Q: What is the target?

A: Endoribonuclease L-PSP from Pseudomonadota bacteria, possibly just one domain of it.

Q: The target sequence is: MFISGQVAMKENGEIEAGGIEAQTRKTMENLIAALALADCTLDDVAKVGVWLDDPRDFWTFNRVYASYFPNGGPARSTVRSQIMVDAKVEIDAVVYKPLG

The starting binder, a nanobody, is: QVQLQESGGGLVQAGGSLKLSCTASGLTFYDNNAGWFRQIARKKREFVASIRGGDGRTNYLDSVKGRFIISRDDAKNTLYLQMNSLKPEDTAVYYCAALPFYIRGGPENADLYWGQGTQVTVSS

Co-folded model of the target and the binder:
Amino acid sequence: MFISGQVAMKENGEIEAGGIEAQTRKTMENLIAALALADCTLDDVAKVGVWLDDPRDFWTFNRVYASYFPNGGPARSTVRSQIMVDAKVEIDAVVYKPLG
Amino acid sequence: QVQLQESGGGLVQAGGSLKLSCTASGLTFYDNNAGWFRQIARKKREFVASIRGGDGRTNYLDSVKGRFIISRDDAKNTLYLQMNSLKPEDTAVYYCAALPFYIRGGPENADLYWGQGTQVTVSS
Repeated sequence: MFISGQVAMKENGEIEAGGIEAQTRKTMENLIAALALADCTLDDVAKVGVWLDDPRDFWTFNRVYASYFPNGGPARSTVRSQIMVDAKVEIDAVVYKPLG
Repeated sequence: QVQLQESGGGLVQAGGSLKLSCTASGLTFYDNNAGWFRQIARKKREFVASIRGGDGRTNYLDSVKGRFIISRDDAKNTLYLQMNSLKPEDTAVYYCAALPFYIRGGPENADLYWGQGTQVTVSS
């Protein structure tokens, strides 16, 4: 199962106004919500793709991101790229949860 | 264009019941996963219940299991949350949400779709 890229979009359709820390937290919350609709958790994520608009945000992004995976996370690709909406970070996920 | 609209919120005494509704245009609940989340004041948004597209398999937050029932009416394209035995800690803004699993021919960034929210207040 593939979850489309999440950005720090609030329920009202606006992007979270804060810096990379706030936007990483909101993006992760949105990923968790998408996982929950699929009866999954972060533990079911096999791979993550990350797009950062500004590579100078990497260390702050990475500290916040890592807090969601205290026991280690899935394989991750992180690249610098302009994002299609006015957001600092976008995260997608490949999810694996065997049935039964 | 996808639009989700909640209704049915309000004020209720502890032990009471409410039924929330969510109507959709631009997607069908039969073809997509959908569910309910809630925003309790000064806390993170919380998953409440989900229903899978197709077979309608359900999942619930442990604290609401046995009290809340998610369902859908495919003919009306409407998602429901029957909330029974309500407690003051259930007080929140409740959001309908939907997630398409497959994006074919569309933009790469198909996101969660949210309703505007409906307030549920449970008095002690």

With both numbered sequentially, without antibody conventions, where is the site?

A: It centres on the target's helical Ala33, Ala34, Ala36 and Leu37, covered by nanobody Phe37, Phe47, Ser50, Leu99, Leu112 and Trp114. Nanobody Arg45 meets target Glu11, Glu29 and Asn30, while the CDR3 loop reaches the target's N-terminus. Structures and outcomes alike are computed, not measured, with each swap's effect inferred from a predicted complex.

Q: Each trial alters the baseline, the best nanobody so far. In the model, does Ala98Glu/Leu112Ala tighten or loosen the complex?

A: It loosens it greatly, leaving no reliable pose. In CDR3, Ala98 grazes target Leu37 and Leu112 rests against target Asn30 and Ala34. Adding charge beside a hydrophobic patch and removing its cover could both hurt.

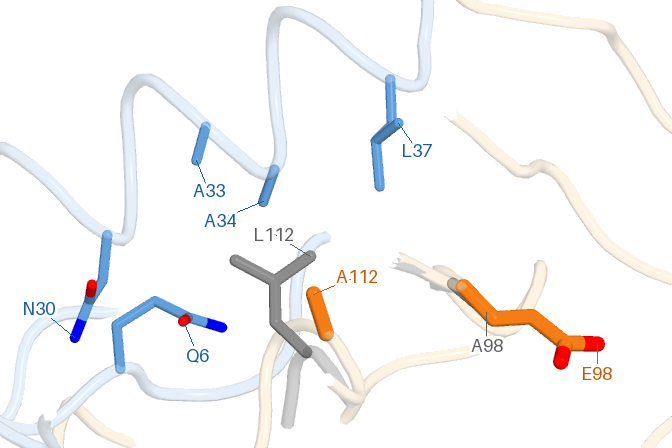
Ala98Glu/Leu112Ala overlaid on the baseline pose, with old side chains gray, new ones orange, and target residues including Asn30, Ala34 and Leu37 blue. The close-ups each come from a single predicted structure, whose polar contacts are dashed; the text follows the consensus of the predictions, so the two can differ.

Q: What consequence does Ala34Gly/Leu99Phe/Leu112Asp have for binding?

A: Predicted binding becomes far weaker, with no convincing placement. CDR1's Ala34 only brushes target Leu37, but both leucines cover the target's Ala34. A rigid ring and a carboxylate may be poor substitutes on that nonpolar surface.

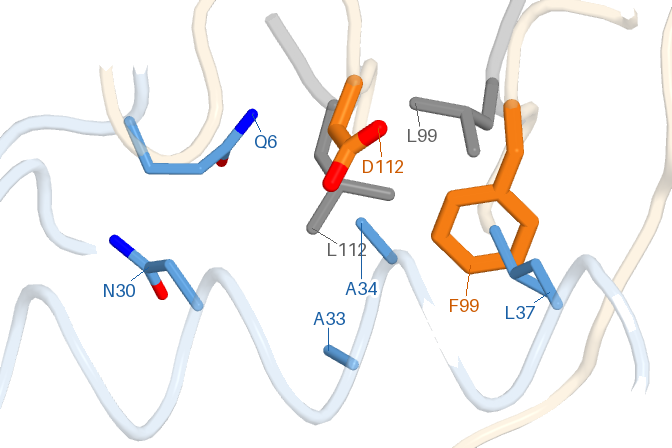
Leu99Phe and Leu112Asp overlaid on the baseline pose near target Asn30, Ala34 and Leu37.

Q: Suppose someone swaps in Ala34Ser/Asn109Val/Ala110Val. Is that an upgrade?

A: Yes, a predicted upgrade, and the new baseline. In CDR3, Ala110 offers only a backbone hydrogen bond to target Ser4. Val110 lies against target Met1 and Ile3 and pairs its backbone with Phe2 and Ser4, consistent with valine's liking for strands. Neighbouring Asp111 gains target Ser4 and Gln6, while Ser34 and Val109 make only glancing contact. The credit belongs to the set.

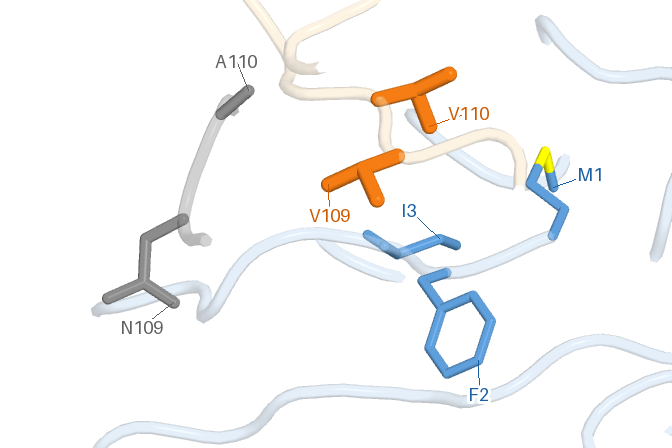
Asn109Val and Ala110Val beside target Met1, Phe2 and Ile3, with the old binder overlaid on the new pose.

Q: If Arg52Lys/Tyr102Val is adopted, is it worth keeping?

A: Yes, modelled binding improves, and this becomes the baseline. In CDR2, Arg52 has no lasting contact, whereas Lys52 just reaches target Ala38 and Asp39, perhaps attracted by the acid. CDR3 position 102 stays clear either way, so the contacts explain little.

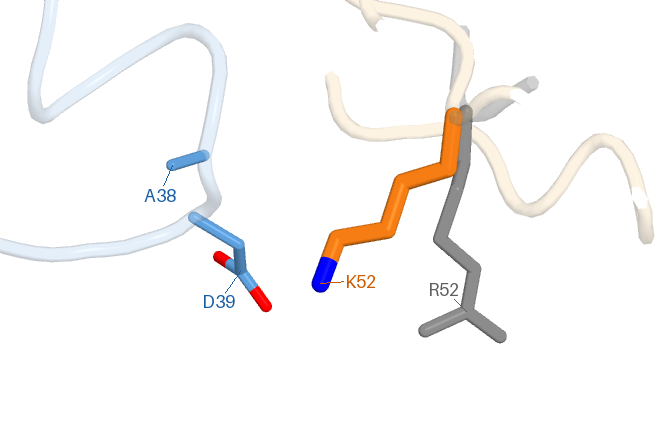
Arg52Lys near target Ala38 and Asp39.

Q: Characterise the effect of Ser50Thr/Leu99Val.

A: Very unfavourable: predicted binding suffers. CDR2's Thr50 meets target Leu37 as serine does, but Val99, shorter than leucine, keeps Leu37 and loses target Ala34. Asp111's bond to target Gln6 also disappears. Reduced reach is a plausible cause, though threonine may contribute.

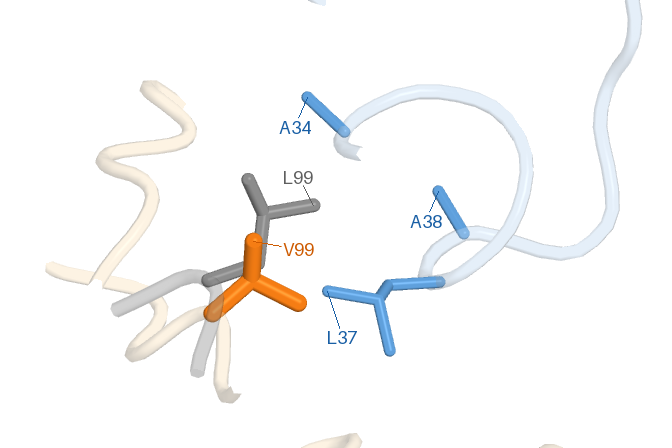
Leu99Val beside target Ala34, Leu37 and Ala38.

Q: Up, down, or flat: how does Phe101Arg affect binding?

A: Up in the model, making it the baseline. At this stage, neither side chain at this CDR3 position holds a steady contact. Glu108 gains target Met1 while Val109 leaves target Phe2, so any benefit is probably indirect.

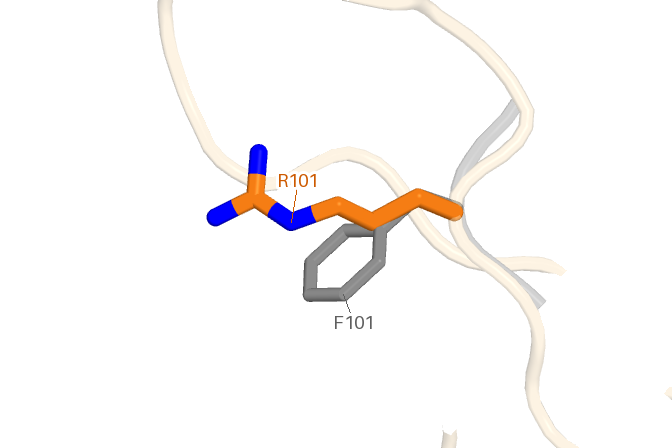
Phe101Arg, with no target residue close enough to draw.

Q: Does Asn33Val/Ala98Val/Asp111Asn tighten or loosen the modelled complex?

A: It loosens it considerably. Both valines, in CDR1 and CDR3, keep their predecessors' contact with target Leu37. Asn111 still bonds to target Gln6 but trades Ser4 for Val7 and Met9. The pose shifts, and framework Arg45 loses its hydrogen bonds to target Glu29 and Asn30. A new salt bridge from Lys44 to that Glu29 apparently cannot compensate.

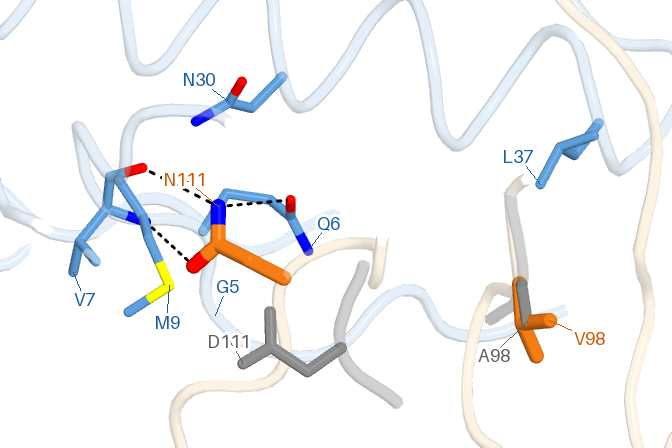
Ala98Val and Asp111Asn near target Gln6, Val7, Met9 and Leu37, with the old binder overlaid on the new pose.

Q: What does Asn33Leu/Leu99Met/Leu112His do to binding?

A: Predicted binding becomes much weaker, and the nanobody has no dependable position. All three original residues sit on the target helix, at Asn30, Ala34 or Leu37. Polar histidine may fit badly there, but the swaps cannot be judged separately.

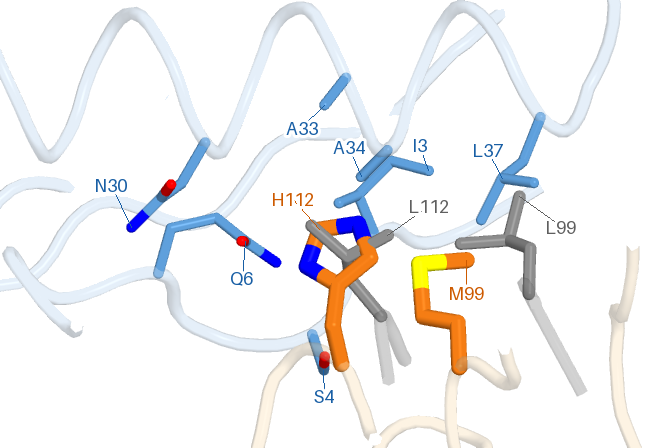
Leu99Met and Leu112His near target Asn30, Ala34 and Leu37.

Q: Would Pro107Ser be an upgrade?

A: No, more of a wash in the prediction, so the baseline stays. CDR3's Pro107 leans on target Phe2, while serine does not, and Glu108 loses target Met1 and Phe2. Val109 picks up target Phe2 and Ser4, possibly offsetting this.

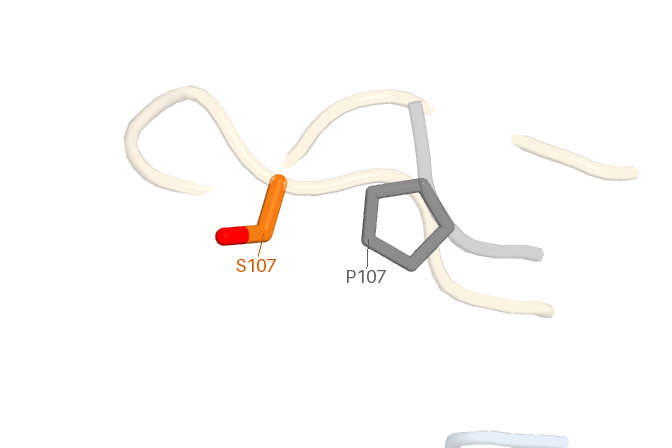
Pro107Ser, with the old binder overlaid on the new pose and no target residue close enough to draw.

Q: Is Arg57Ser worth keeping?

A: Not especially; computed binding barely changes. Neither residue at this CDR2 position engages the target, so the charge seems dispensable.

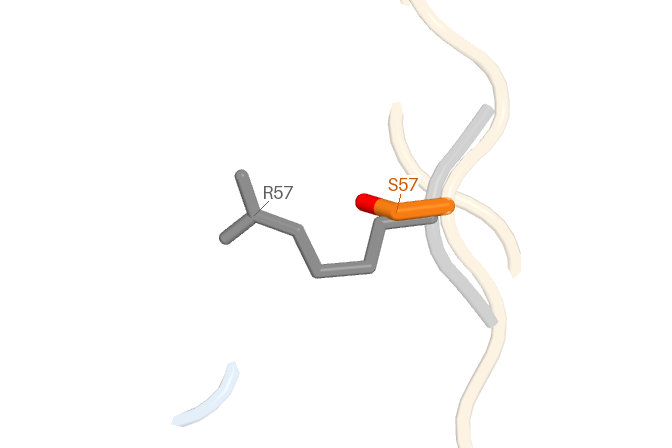
Arg57Ser, with no target residue in drawing range.

Q: How would you characterise Ala98Arg?

A: Strongly unfavourable for predicted binding, with no credible pose. Alanine only skims target Leu37, yet this swap suffices to disrupt the complex. The position probably lacks room for a long, charged side chain.

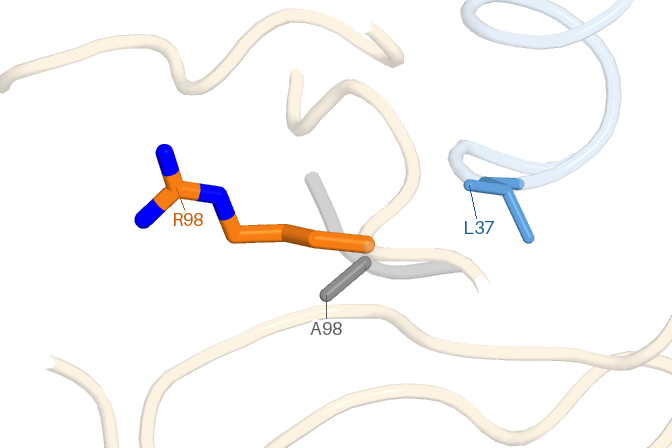
Ala98Arg overlaid on the baseline pose beside target Leu37.

Q: Up, down, or flat for Asp111Asn alone?

A: Far down in the model. Asp111 touches target Ser4 and bonds to Gln6, whereas Asn111 settles against Met9. The pose shifts again, costing Arg45 the same hydrogen bonds. Since the earlier Asn111 variant keeps its Gln6 bond and also fares badly, the carboxylate seems to matter for positioning the whole nanobody.

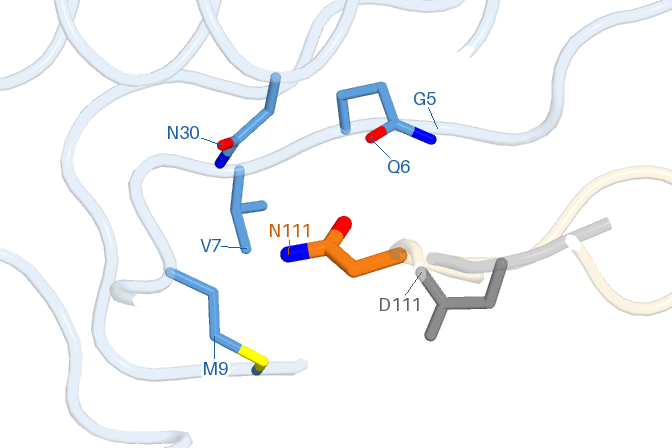
Asp111Asn near target Gln6, Val7 and Met9, with the old binder overlaid on the new pose.

Q: In the model, does Lys52Arg/Leu99Met/Pro107Ser tighten or loosen the complex?

A: It loosens it. Arg52 gives up lysine's light contact with target Ala38 and Asp39, while Met99 still covers target Ala34 and Leu37. Ser107 leaves target Phe2, and Asp111 loses target Gln6. Pro107Ser is neutral alone, which points to the other swaps or the combination.

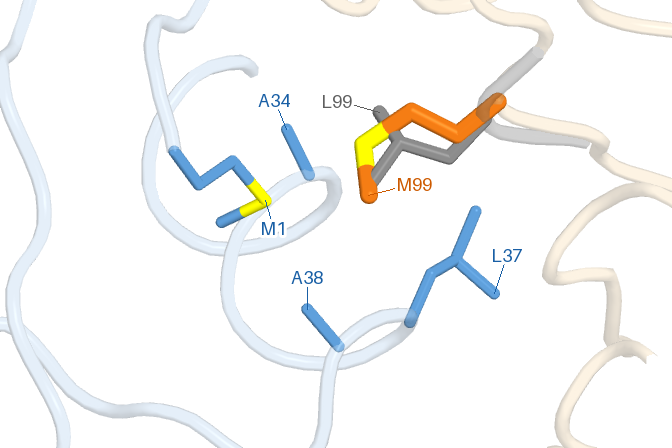
Leu99Met near target Ala34, Leu37 and Ala38.

Q: What is the consequence of Val110Ala?

A: Predicted binding becomes far weaker. Alanine retains the backbone bonds to target Phe2 and Ser4 and still touches Met1, but no longer reaches Ile3. Ser50 also loses target Leu37, and Asp111 target Gln6. This isolates valine's value, which seems to lie in hydrophobic packing beyond the backbone pairing.

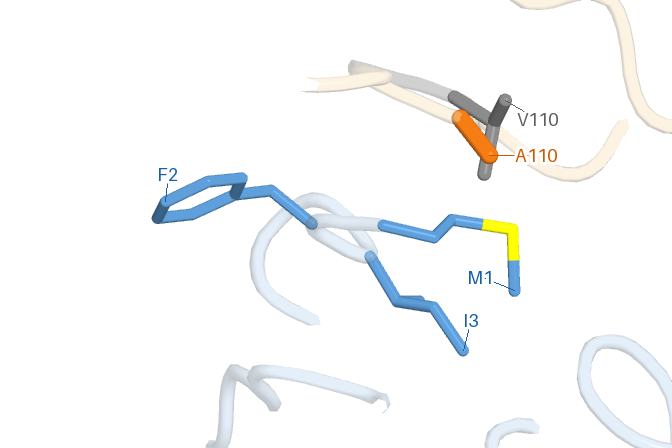
Val110Ala beside target Met1, Phe2 and Ile3.

Q: Suppose Gly35Asn/Ser50Thr goes in. An upgrade?

A: No, a major predicted downgrade, with no trustworthy pose. CDR1's Gly35 and CDR2's Ser50 both border target Leu37, so added bulk may crowd it. Both Thr50 variants fare poorly, but neither tests it alone.

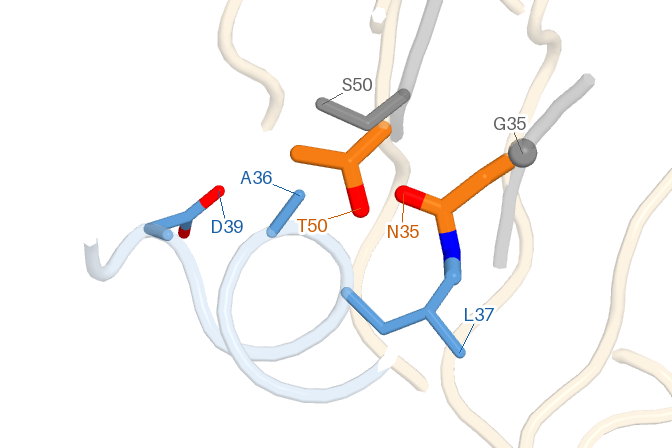
Gly35Asn and Ser50Thr near target Ala36, Leu37 and Asp39.

Q: Would Leu99Ile be worth adopting?

A: Not especially; modelled binding hardly moves, and leucine stays. Isoleucine preserves the contacts with target Ala34 and Leu37 and adds Ala38, while nanobody Asn33 loses Leu37. Branching near the backbone is thus tolerated, suggesting that any trouble with valine concerns its size.

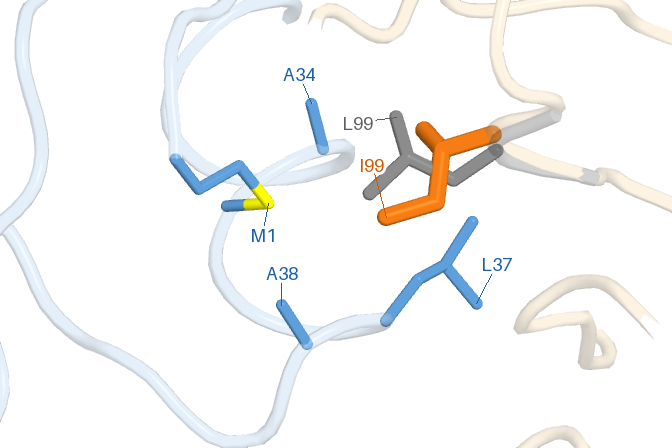
Leu99Ile beside target Ala34, Leu37 and Ala38.

Q: Characterise the effect of Pro107Phe.

A: Neutral: predicted binding is essentially unaltered. Phenylalanine rests on target Phe2 just as proline does, and the aromatic ring brings no evident advantage.

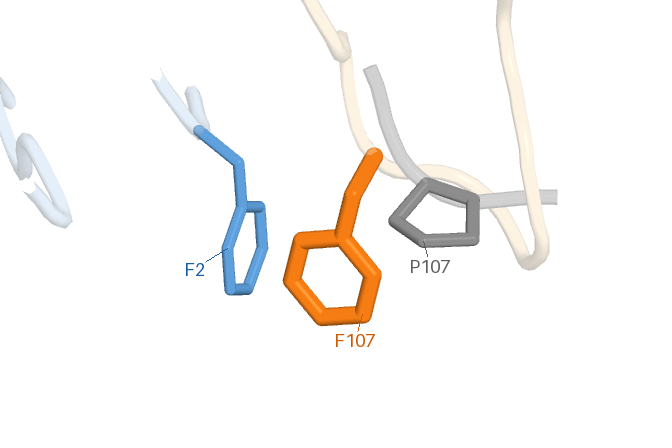
Pro107Phe beside target Phe2.

Q: Up, down, or flat for Ser50Tyr/Ala97Leu/Leu112Phe?

A: Steeply down in the prediction, which settles on no clear pose. Ser50 and CDR3's Ala97 adjoin target Leu37, while Leu112 covers target Asn30 and Ala34. Enlarging all three probably overfills the space against the helix.

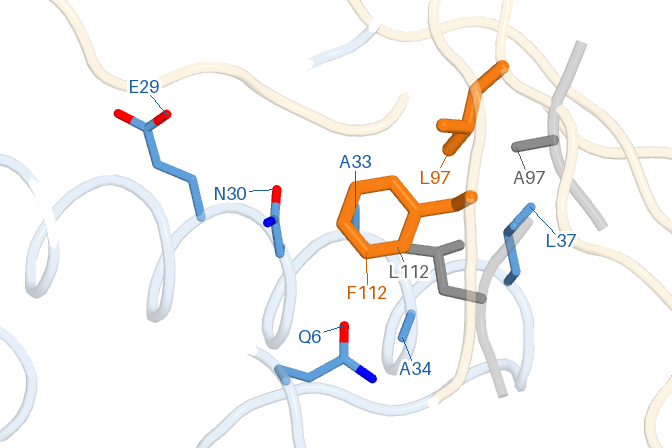
Ala97Leu and Leu112Phe overlaid on the baseline pose near target Asn30, Ala33, Ala34 and Leu37.

Q: Does Asp31Glu/Pro107Ser tighten or loosen the modelled complex?

A: Neither, so the baseline stands. CDR1 position 31 stays off the target with either acid. Ser107 repeats its earlier trade, in which it and Glu108 release target Phe2 and Val109 takes over.

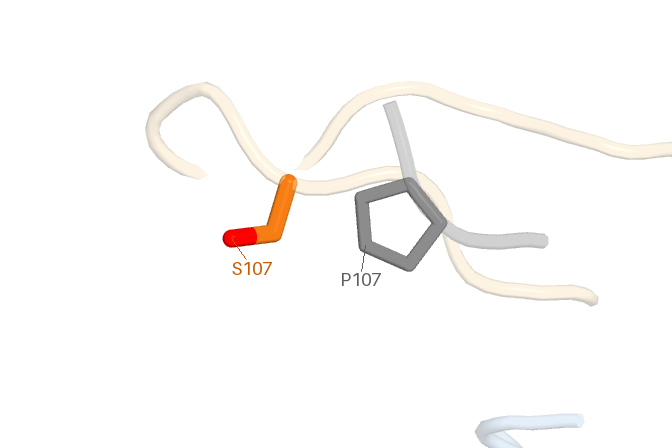
Pro107Ser in the Asp31Glu/Pro107Ser variant, with the old binder overlaid on the new pose and no target residue near enough to draw.

Q: Which design is best overall?

A: The one carrying Ala34Ser/Arg52Lys/Phe101Arg/Tyr102Val/Asn109Val/Ala110Val, predicted to bind far better than the start, with a confidently modelled interface. Its sequence is: QVQLQESGGGLVQAGGSLKLSCTASGLTFYDNNSGWFRQIARKKREFVASIKGGDGRTNYLDSVKGRFIISRDDAKNTLYLQMNSLKPEDTAVYYCAALPRVIRGGPEVVDLYWGQGTQVTVSS

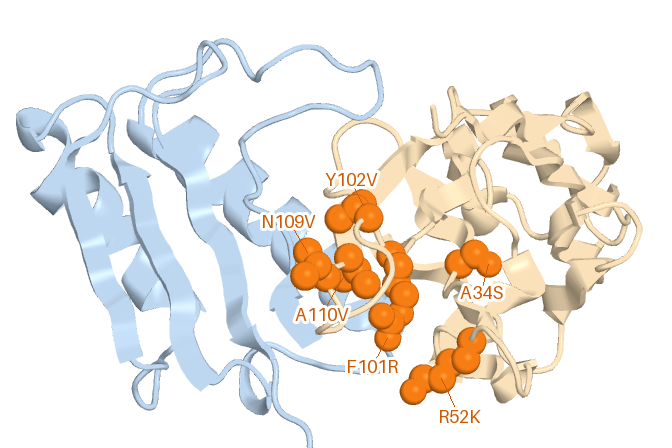
The final complex, with the target pale blue, the binder pale orange and side chains differing from the start as orange spheres.

Q: What does this target want from a binder?

A: The predictions favour a close, largely nonpolar fit over the target helix around Ala33, Ala34 and Leu37. The nanobody supplies Phe37, Phe47 and Trp114, leucine or isoleucine at 99, and Leu112, although 112 changes only alongside other swaps. Small residues at 35, 50, 97 and 98 appear to leave the necessary room.

At the target's N-terminal strand, they favour backbone pairing through nanobody Glu108 and Val110, with valine reaching target Met1 and Ile3. Asp111 meets target Ser4 and Gln6, in a pose where Arg45 engages target Glu11, Glu29 and Asn30 and Asn59 bonds to target Asp39. Nanobody positions 31, 57 and 107 tolerate the swaps tried.

The clearest things to avoid are alanine at 110, asparagine at 111 and arginine at 98. Combinations that add bulk or charge against the target helix are also predicted to bind poorly.